The target was a self-protective colicin-like immunity protein from Paenibacillaceae, possibly a single domain of it. Its site was largely helical, with many acidic side chains, a pair of arginines, and exposed histidines and tyrosines. The binder was an antibody Fv.

Target sequence: MGERSPKDRLYWLLQLLKNNQINLSVFCDEFHITYDHDLEYDSLTAEEDKLFEELARTASRFSENADDHFMYPNVYTTSEEILKITSNIFNKLNIV

Starting design: VH: QVQLQESGPGLVKPSETLSLTCTVSGFPVNFFFMHWVRQAPGKGLEWLGVIYPRGSTTYNTPFTSRLTISVDTSKNQFSLKLSSVTAADTAVYYCARSEFKAFDHWGQGTLVTVSS VL: EIVLTQSPDFQSVTPKEKVTITCRASQSVGRNLHWYQQKPDQSPKLLIKHASELQSGIPSRFSGSGSGTDFTLTINSLEAEDAATYYCQQGKNSIYTFGQGTKLEIK

Here is the predicted structure of the unmutated complex.
């Protein structure tokens, strides 16, 4: 089985999320690491880069733990924030 | 407020292990890429290694046999152990955080001298 | 390993002048090139990230440009407080390297 390129992996993770085939916490972790660690940023168009950077930054701070949000106000992001950003990406990049 | 602070012994004997701890506040240490960087007196910056949000590590090639970076999430700390030190390991050691490969926050640095 | 070579190593500068420092990478790093200022006995401070993005809190007299292998840091009206050593850095493939540094001194 061949591995996906980092760019193809970002799109694959978006597809899994849109189709409810991945846990949100797992999606956030995998998307963030793939973008920050694995990706060659020049492989993205300007639109892709803007959208994916915003998502990667937001995903890196995602927590469903209320104690985290209490302990570090304005550091962690919510599931509502992630879902809003990903919904915009689904539409702009025609994710199926 | 984001802060990083190095701590540990300032003097280490040759052949022994250099151990440092970085105490992190303002963010959870295990959510970010955390690094050690050093600077020999009068010299430039040298990257040593990184610990990933999920705890895996990547070390600069010359250090792969001597360097261990680890994290203690309960204390919001990460650490460096460098074994078999020589005078060439005398340097100011910095901990740093990265985001999208840029080091956006640095500790103050701590001088470690290797001398008998 | 990606080697970053800065030029010049050393420059004496006069306040209010425009100063240009270059960084050349031994292979393409895309926009993955960042600039730091380090004053004596202080830790490095991030100035410019991703070739041209000014870090929050950094004066607008600092700017960066370039992509691929050739990058430039510009200080458009040097102030006395800008005397420092400047480093470029890349992190392609999660292996990080720094340039050798450029020291700016005030005449």
């Amino acid at each position: 089985m061949g591995e996906r390129s980092p760019k193809d992996r970002l799109y694959w993770l978006l597809q899994l999320l849109k189709n409810n085939q991945i846990n949100l916490s797992v999606f956030c972790d995998e998307f963030h690491i793939t973008y920050d660690h694995d990706l060659e940023y020049d492989s993205l168009t300007a639109e892709e880069d803007k959208l994916f950077e915003e998502l990667a930054r937001t995903a890196s701070r995602f927590s469903e733990n209320a104690d985290d949000h209490f302990m570090y106000p304005n550091v962690y992001t919510t599931s509502e924030e992630i879902l809003k950003i990903t919904s915009n990406i689904f539409n702009k990049l025609n994710i199926v | 407020q984001v802060q990083l602070q190095e701590s540990g012994p300032g003097l280490v004997k040759p052949s022994e292990t250099l151990s440092l701890t970085c105490t992190v506040s303002g963010f959870p240490v295990n959510f970010f890429f955390m690094h050690w960087v050093r600077q020999a007196p009068g010299k430039g910056l040298e990257w040593l290694g990184v610990i990933y949000p999920r705890g895996s590590t990547t070390y600069n090639t010359p250090f792969t046999s001597r360097l261990t970076i680890s994290v203690d999430t309960s204390k919001n700390q990460f650490s460096l152990k460098l074994s078999s030190v020589t005078a060439a390991d005398t340097a100011v050691y910095y901990c740093a955080r990265s985001e999208f490969k840029a080091f956006d926050h640095w500790g103050q640095g701590t001088l470690v001298t290797v001398s008998s | 390993e990606i080697v970053l070579t800065q030029s010049p190593d050393f420059q004496s500068v006069t306040p209010k002048e425009k100063v240009t420092i270059t960084c050349r990478a031994s292979q393409s790093v895309g926009r993955n090139l960042h600039w730091y200022q380090q004053k004596p006995d202080q830790s490095p401070k991030l100035l410019i990230k991703h070739a041209s993005e000014l870090q929050s809190g950094i004066p607008s007299r600092f700017s960066g440009s370039g992509s691929g292998t050739d990058f430039t840091l510009t200080i458009n009206s040097l102030e006395a407080e800008d005397a420092a050593t400047y480093y470029c850095q890349q992190g392609k493939n999660s292996i990080y390297t720094f340039g050798q540094g450029t020291k700016l001194e005030i005449k």

All structures and effects on binding described here came from computation rather than experiment. Each trial edited the reference, meaning the best design up to that point, and was compared with it. Binder residues are marked VH or VL, and unmarked residues belong to the target. Numbering runs sequentially along each chain and follows no antibody scheme.

## Trial 1: VL 30, 92 and 94

VL Gly30 to Tyr, VL Lys92 to Asn and VL Ser94 to Asn together greatly reduced predicted binding. In the reference, VL Gly30 grazed Asp42, VL Lys92 lay against Glu40, and VL Ser94 hydrogen-bonded to His37. The edited Fv could not be placed reliably on the target, so the cause remained unclear.

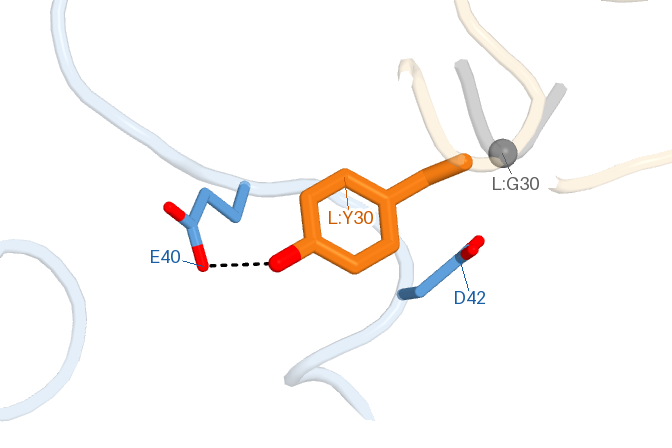
VL Gly30 to Tyr near Glu40 and Asp42, with the old side chain gray, the new one orange and target residues blue. Dashes in these pictures mark polar contacts in a single prediction; the text counts only contacts that most of the models share.

## Trial 2: VH 99

With VH Glu99 to Gln, predicted affinity was much lower. This CDR-H3 glutamate had formed salt bridges with Arg57 and Arg61. Glutamine has a similar size but no charge, so lost attraction was a plausible cause, though there was no dependable model of the new complex.

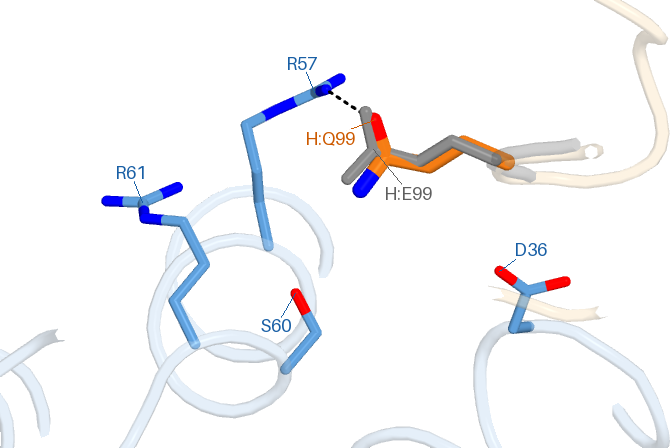
VH Glu99 to Gln, with Arg57, Ser60 and Arg61.

## Trial 3: VH 28 and 99

Pairing VH Pro28 to Ser with VH Glu99 to Gln sharply reduced predicted binding. The proline, in CDR-H1, had rested on Tyr76. The binding arrangement was again uncertain, and serine did not rescue the glutamine variant.

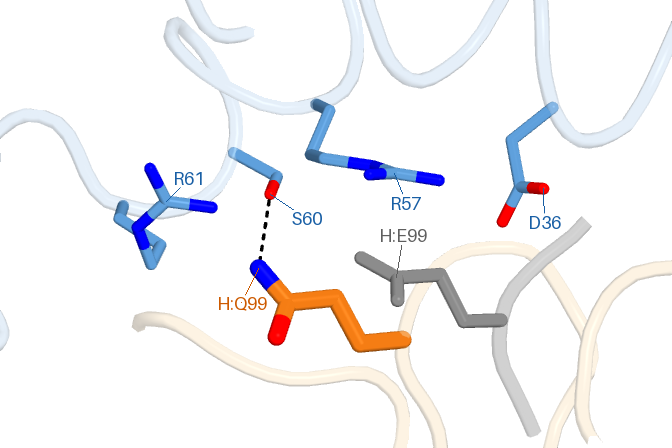
VH Glu99 to Gln beside Asp36, Arg57 and Arg61.

## Trial 4: VH 99

VH Glu99 to Asp gave far lower predicted affinity. Aspartate kept the charge on a shorter side chain, which suggested that reach toward Arg57 and Arg61 also mattered. The modelled complex was too uncertain to confirm this.

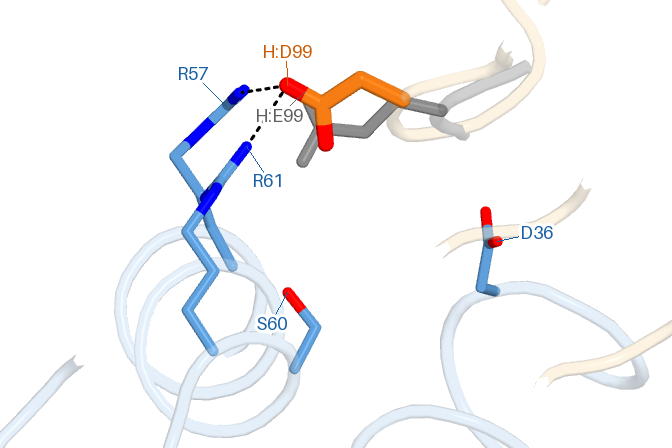
VH Glu99 to Asp, with Arg57 and Arg61.

## Trial 5: VH 31 and 99

VH Phe31 to Ile, combined with VH Glu99 to Gln, improved predicted binding. Where the phenylalanine had packed against Tyr76, isoleucine met both Tyr76 and Arg61. The glutamine replaced the salt bridges with a hydrogen bond to Arg57. Elsewhere, VL His50 gained contact with Tyr41, and VH Phe33 lost contact with His32.

Because the glutamine alone had fared badly in trial 2, the isoleucine made the difference in this setting, perhaps because its compact, branched shape fitted better beside Arg61. Both edits entered the reference.

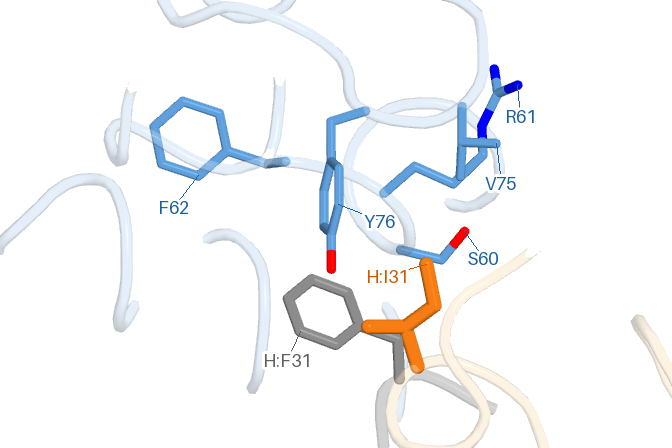
VH Phe31 to Ile, with Arg61, Val75 and Tyr76.

## Trial 6: VH 27 and 101

After VH Phe27 to Ile and VH Lys101 to Trp, predicted binding was greatly reduced. The phenylalanine had only brushed Tyr72, whereas the lysine lay along His37 and hydrogen-bonded to its backbone. A bulky indole may have been a poor substitute for that flexible donor, but no reliable structure emerged and the edits were not separated.

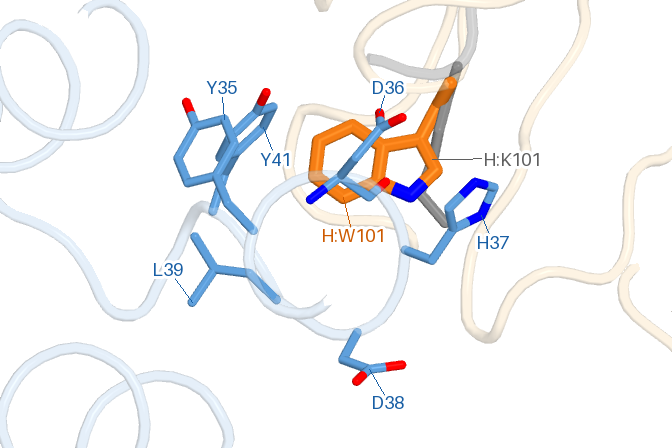
VH Lys101 to Trp, with Asp36, His37 and Tyr41.

## Trial 7: VH 99, VL 31 and 92

VH Gln99 to Asp, VL Arg31 to Thr and VL Lys92 to Ile left predicted affinity much lower. The aspartate formed a salt bridge with Arg57, and VL Ile92 packed against Tyr41 where the lysine had met Glu40. VL Thr31, however, lost the hydrogen bond that the arginine's backbone had made to Asp42.

Hydrogen bonds from VH Tyr52, VH Phe100 and VH Lys101 to the Asp36–His37 stretch also disappeared. Their loss probably outweighed the salt bridge and some added packing elsewhere.

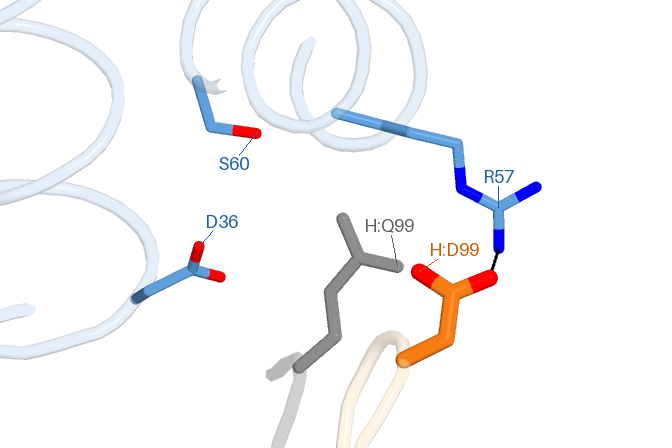
VH Gln99 to Asp, with Asp36, Arg57 and Ser60.

## Trial 8: VH 53 and 101, VL 30

VH Pro53 to Leu, VH Lys101 to Arg and VL Gly30 to Ser produced higher predicted affinity. The lysine had bonded only to the backbone of His37; arginine also reached the backbones of Asp36 and Leu39 and leaned on Tyr41. Its broad guanidinium group can donate to several carbonyls at once, which likely suited this helix end.

VH Leu53 touched His32 where proline had touched Ile33, and VL Ser30 settled against Asp42. VH Phe33 shifted from Ile33 to His32, while VL His50 and VL Lys92 lost their packing. All three edits were carried forward, with their separate contributions unknown.

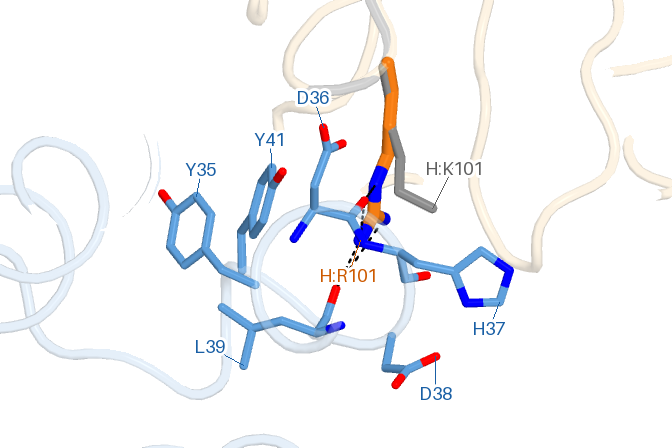
VH Lys101 to Arg, with Asp36, His37, Leu39 and Tyr41.

## Trial 9: VH 58

VH Thr58 to His reduced predicted binding. Neither residue at this CDR-H2 position touched the target consistently, so the contacts did not explain the result.

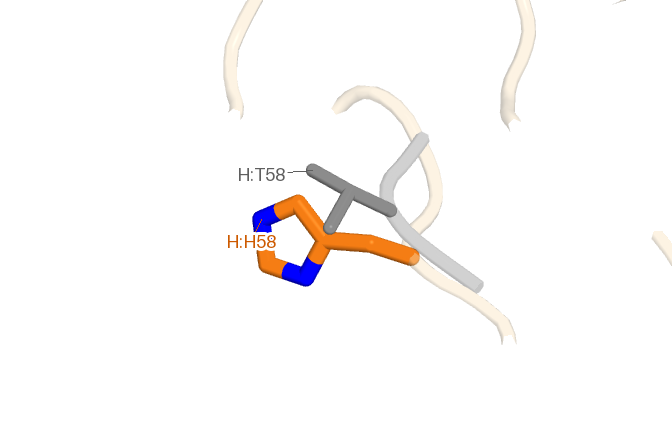
VH Thr58 to His, with no target residue near enough to draw.

## Trial 10: VH 32

With VH Phe32 to Leu, predicted binding was improved. The phenylalanine had made no lasting target contact, and leucine only skimmed His32, Ser60 and Arg61. The benefit may have been indirect, with a smaller side chain letting the loops settle: VH Pro28 gained packing against Val75, and VH Leu53 against Ile33. The edit was kept, although VH Phe33 lost His32 and VH Arg97 approached the similarly charged Arg61.

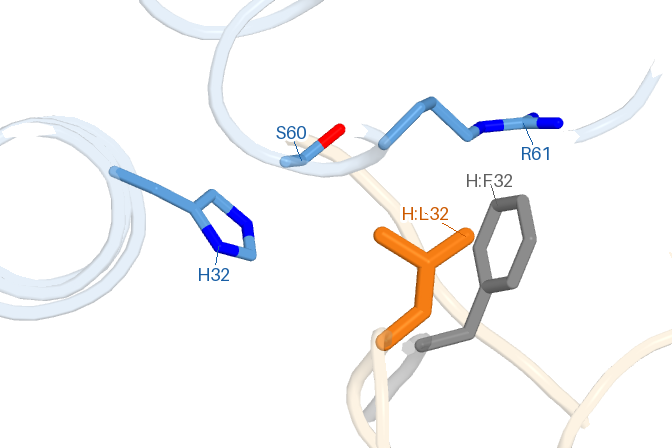
VH Phe32 to Leu, with His32, Ser60 and Arg61.

## Trial 11: VH 31, 53 and 100

The combination of VH Ile31 to Val, VH Leu53 to Trp and VH Phe100 to Arg lowered predicted affinity. VH Phe100 had nestled among Tyr35, Asp36, Glu53, Ala56 and Arg57. Arginine gave up much of that packing, instead hydrogen-bonding to Tyr35, touching Tyr41 and pairing with Asp49.

VH Trp53 lost the leucine's contacts with His32 and Ile33, and VH Gln99 lost its bonds to Arg57 and Ser60. VH Val31 kept Tyr76 and added Arg61. The new contacts apparently did not repay the losses.

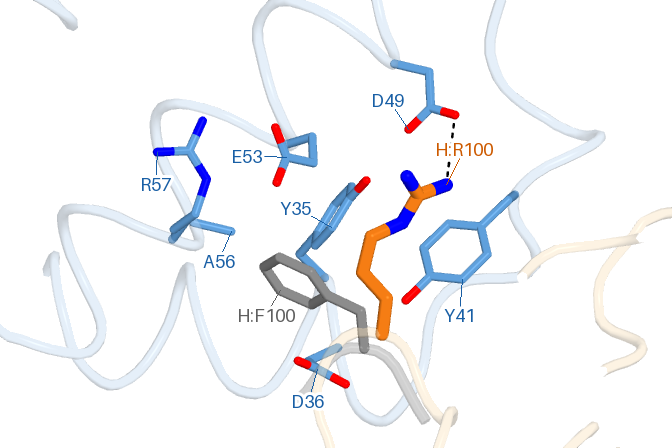
VH Phe100 to Arg, with Tyr35, Tyr41, Asp49 and Glu53.

## Trial 12: VH 26, 32 and 100

VH Gly26 to Ile, VH Leu32 to Phe and VH Phe100 to Leu strongly reduced predicted binding. VH Ile26 stayed at the fringe near Tyr72 and Val75, while VH Phe32 reversed the favorable edit of trial 10. VH Leu100 held Tyr35, Asp36 and Glu53 but fell short of Ala56 and Arg57, and VH Gln99 lost its bond to Arg57. An underfilled pocket may have added to the cost of the reversal.

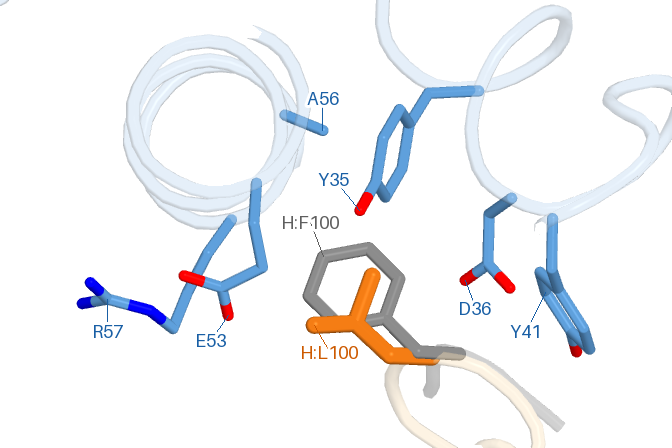
VH Phe100 to Leu, with Tyr35, Glu53, Ala56 and Arg57.

## Trial 13: VH 99

VH Gln99 to Glu, a return to the starting residue, gave higher predicted affinity. Hydrogen bonds to Arg57 and Ser60 were exchanged for a salt bridge with Arg61. Since VH Arg97 also lay close to Arg61, the carboxylate may have eased repulsion between them. The result suggested that glutamine had merely been tolerated in trial 5, and glutamate rejoined the reference.

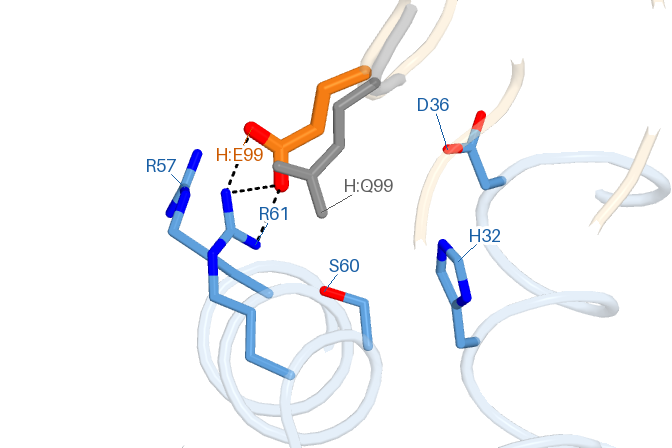
VH Gln99 to Glu, with Arg57, Ser60 and Arg61.

## Trial 14: VL 30

VL Ser30 to Asn left predicted binding essentially unchanged. Asparagine preserved the contact with Asp42 and added hydrogen bonds to it and to Glu40. Such bonds may have done little more than replace bonds to water. The reference kept serine.

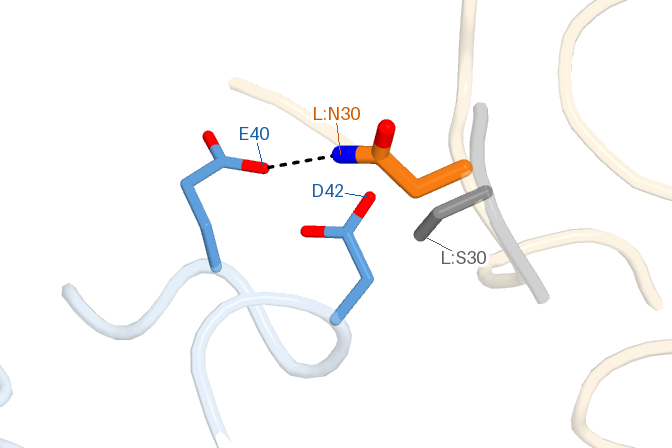
VL Ser30 to Asn, with Glu40 and Asp42.

## Trial 15: VH 52 and 101

Following VH Tyr52 to Gln and VH Arg101 to Phe, predicted affinity was lower. The tyrosine had both packed against His37 and hydrogen-bonded to it, but glutamine scarcely reached it. VH Phe101 contacted Asp36, His37 and Tyr41, yet its ring could not donate the arginine's bonds to the Asp36 and Leu39 backbones. Either loss could have contributed.

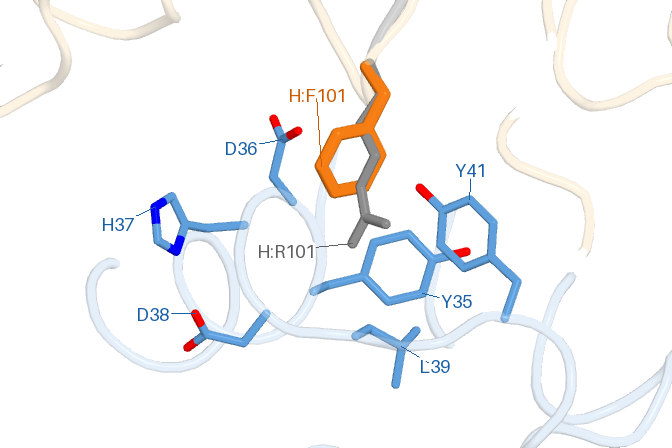
VH Arg101 to Phe, with Asp36, His37, Leu39 and Tyr41.

## Trial 16: VH 28 and 99

VH Pro28 to Ser plus VH Glu99 to Arg greatly reduced predicted binding. Proline had covered Tyr72, Val75 and Tyr76, whereas serine only grazed Tyr76. The arginine hydrogen-bonded to Ser60 but put positive charge beside Arg61, where there had been a salt bridge. Lost packing and repulsion probably outweighed new VL contacts with Glu40 and His37.

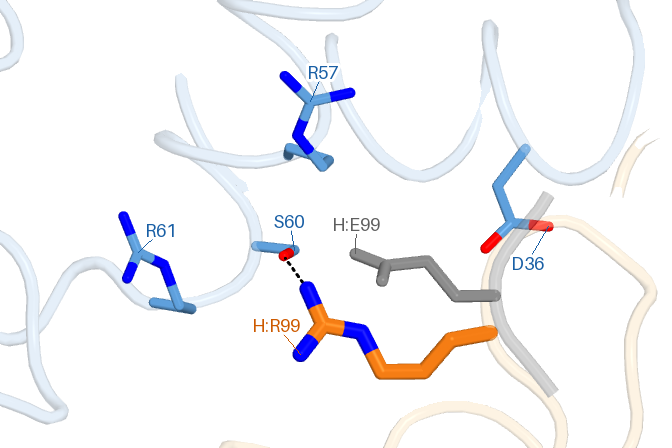
VH Glu99 to Arg, with Arg57, Ser60 and Arg61.

## Trial 17: VH 32 and 54, VL 31

With VH Leu32 to Asn, VH Arg54 to Asn and VL Arg31 to Leu, predicted affinity was far lower. VH Arg54 had paired with Asp29 and Glu30, while VL Arg31 had paired with Asp49 and lain against Tyr41. None of the three replacements stayed in contact with the target. Removing positive charge from both acidic patches was a likely cause, though losing VH Leu32 may also have mattered.

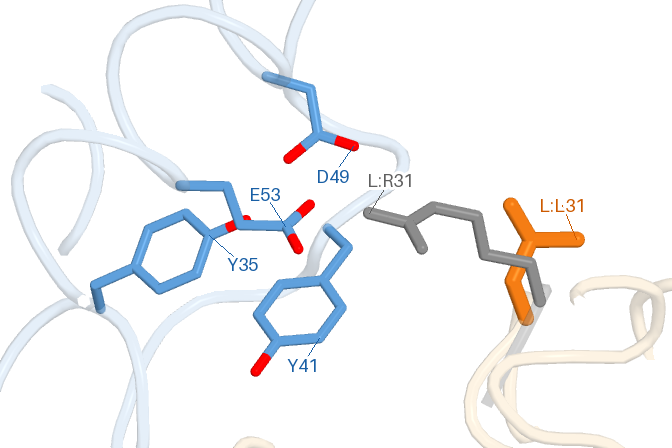
VL Arg31 to Leu, with Tyr41, Asp49 and Glu53.

## Trial 18: VH 99

VH Glu99 to His reduced predicted binding by a wide margin. Histidine lay against Arg57 and hydrogen-bonded to it, but the salt bridge with Arg61 was gone. VH Leu53 also lost His32, and VL Arg31 lost Tyr41. A rigid ring without negative charge seemed to suit this spot poorly.

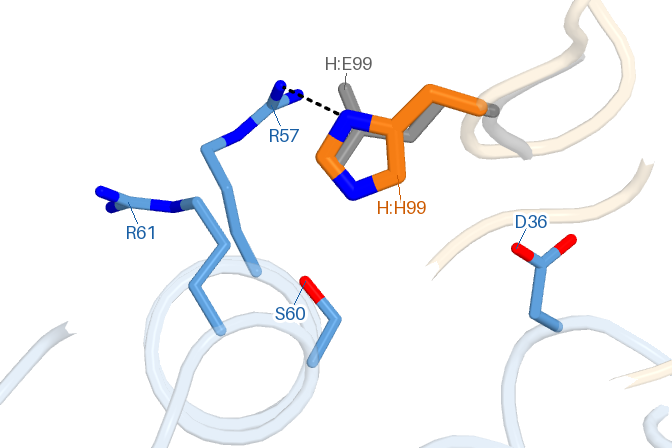
VH Glu99 to His, with Arg57, Ser60 and Arg61.

## The resulting design

The best design was the reference set in trial 13. It differed from the start by VH Phe31 to Ile, VH Phe32 to Leu, VH Pro53 to Leu, VH Lys101 to Arg and VL Gly30 to Ser. Its predicted binding was greatly improved over the start, and its interface was modelled with confidence.

Final design: VH: QVQLQESGPGLVKPSETLSLTCTVSGFPVNILFMHWVRQAPGKGLEWLGVIYLRGSTTYNTPFTSRLTISVDTSKNQFSLKLSSVTAADTAVYYCARSEFRAFDHWGQGTLVTVSS VL: EIVLTQSPDFQSVTPKEKVTITCRASQSVSRNLHWYQQKPDQSPKLLIKHASELQSGIPSRFSGSGSGTDFTLTINSLEAEDAATYYCQQGKNSIYTFGQGTKLEIK

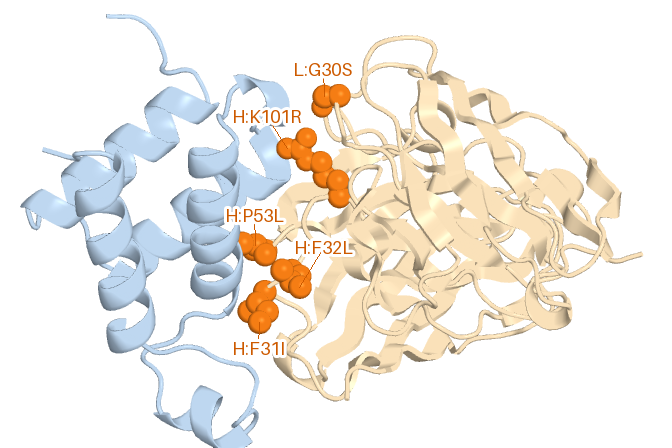
The whole final complex, with the target pale blue, the binder pale orange and side chains that differ from the start as orange spheres.

## What the target wanted

The predictions favored an interface centered on CDR-H3. VH 99 did best as glutamate, with the charge and length to pair with Arg61. VH 100 did best as phenylalanine, spanning Tyr35 to Ala56 and Arg57, and VH 101 as a flexible donor such as arginine, facing the backbone from Asp36 to Leu39. Evidence for those last two positions came only from combined edits.

Around this center, the favored designs placed compact nonpolar residues at VH 28, 31 and 32, toward Tyr76 and Arg61, and leucine at VH 53 against His32 and Ile33. They kept VH Tyr52 on His37, with VH Arg54 and VL Arg31 facing the acidic patches. VL 30 accepted serine or asparagine about equally.

The predictions argued against shortening VH Glu99 or removing or reversing its charge. Designs also fared worse when their edits included an aromatic residue at VH 101, replacement of VH Phe100 or loss of the flanking arginines. An extra hydrogen bond or salt bridge did not by itself ensure higher predicted affinity.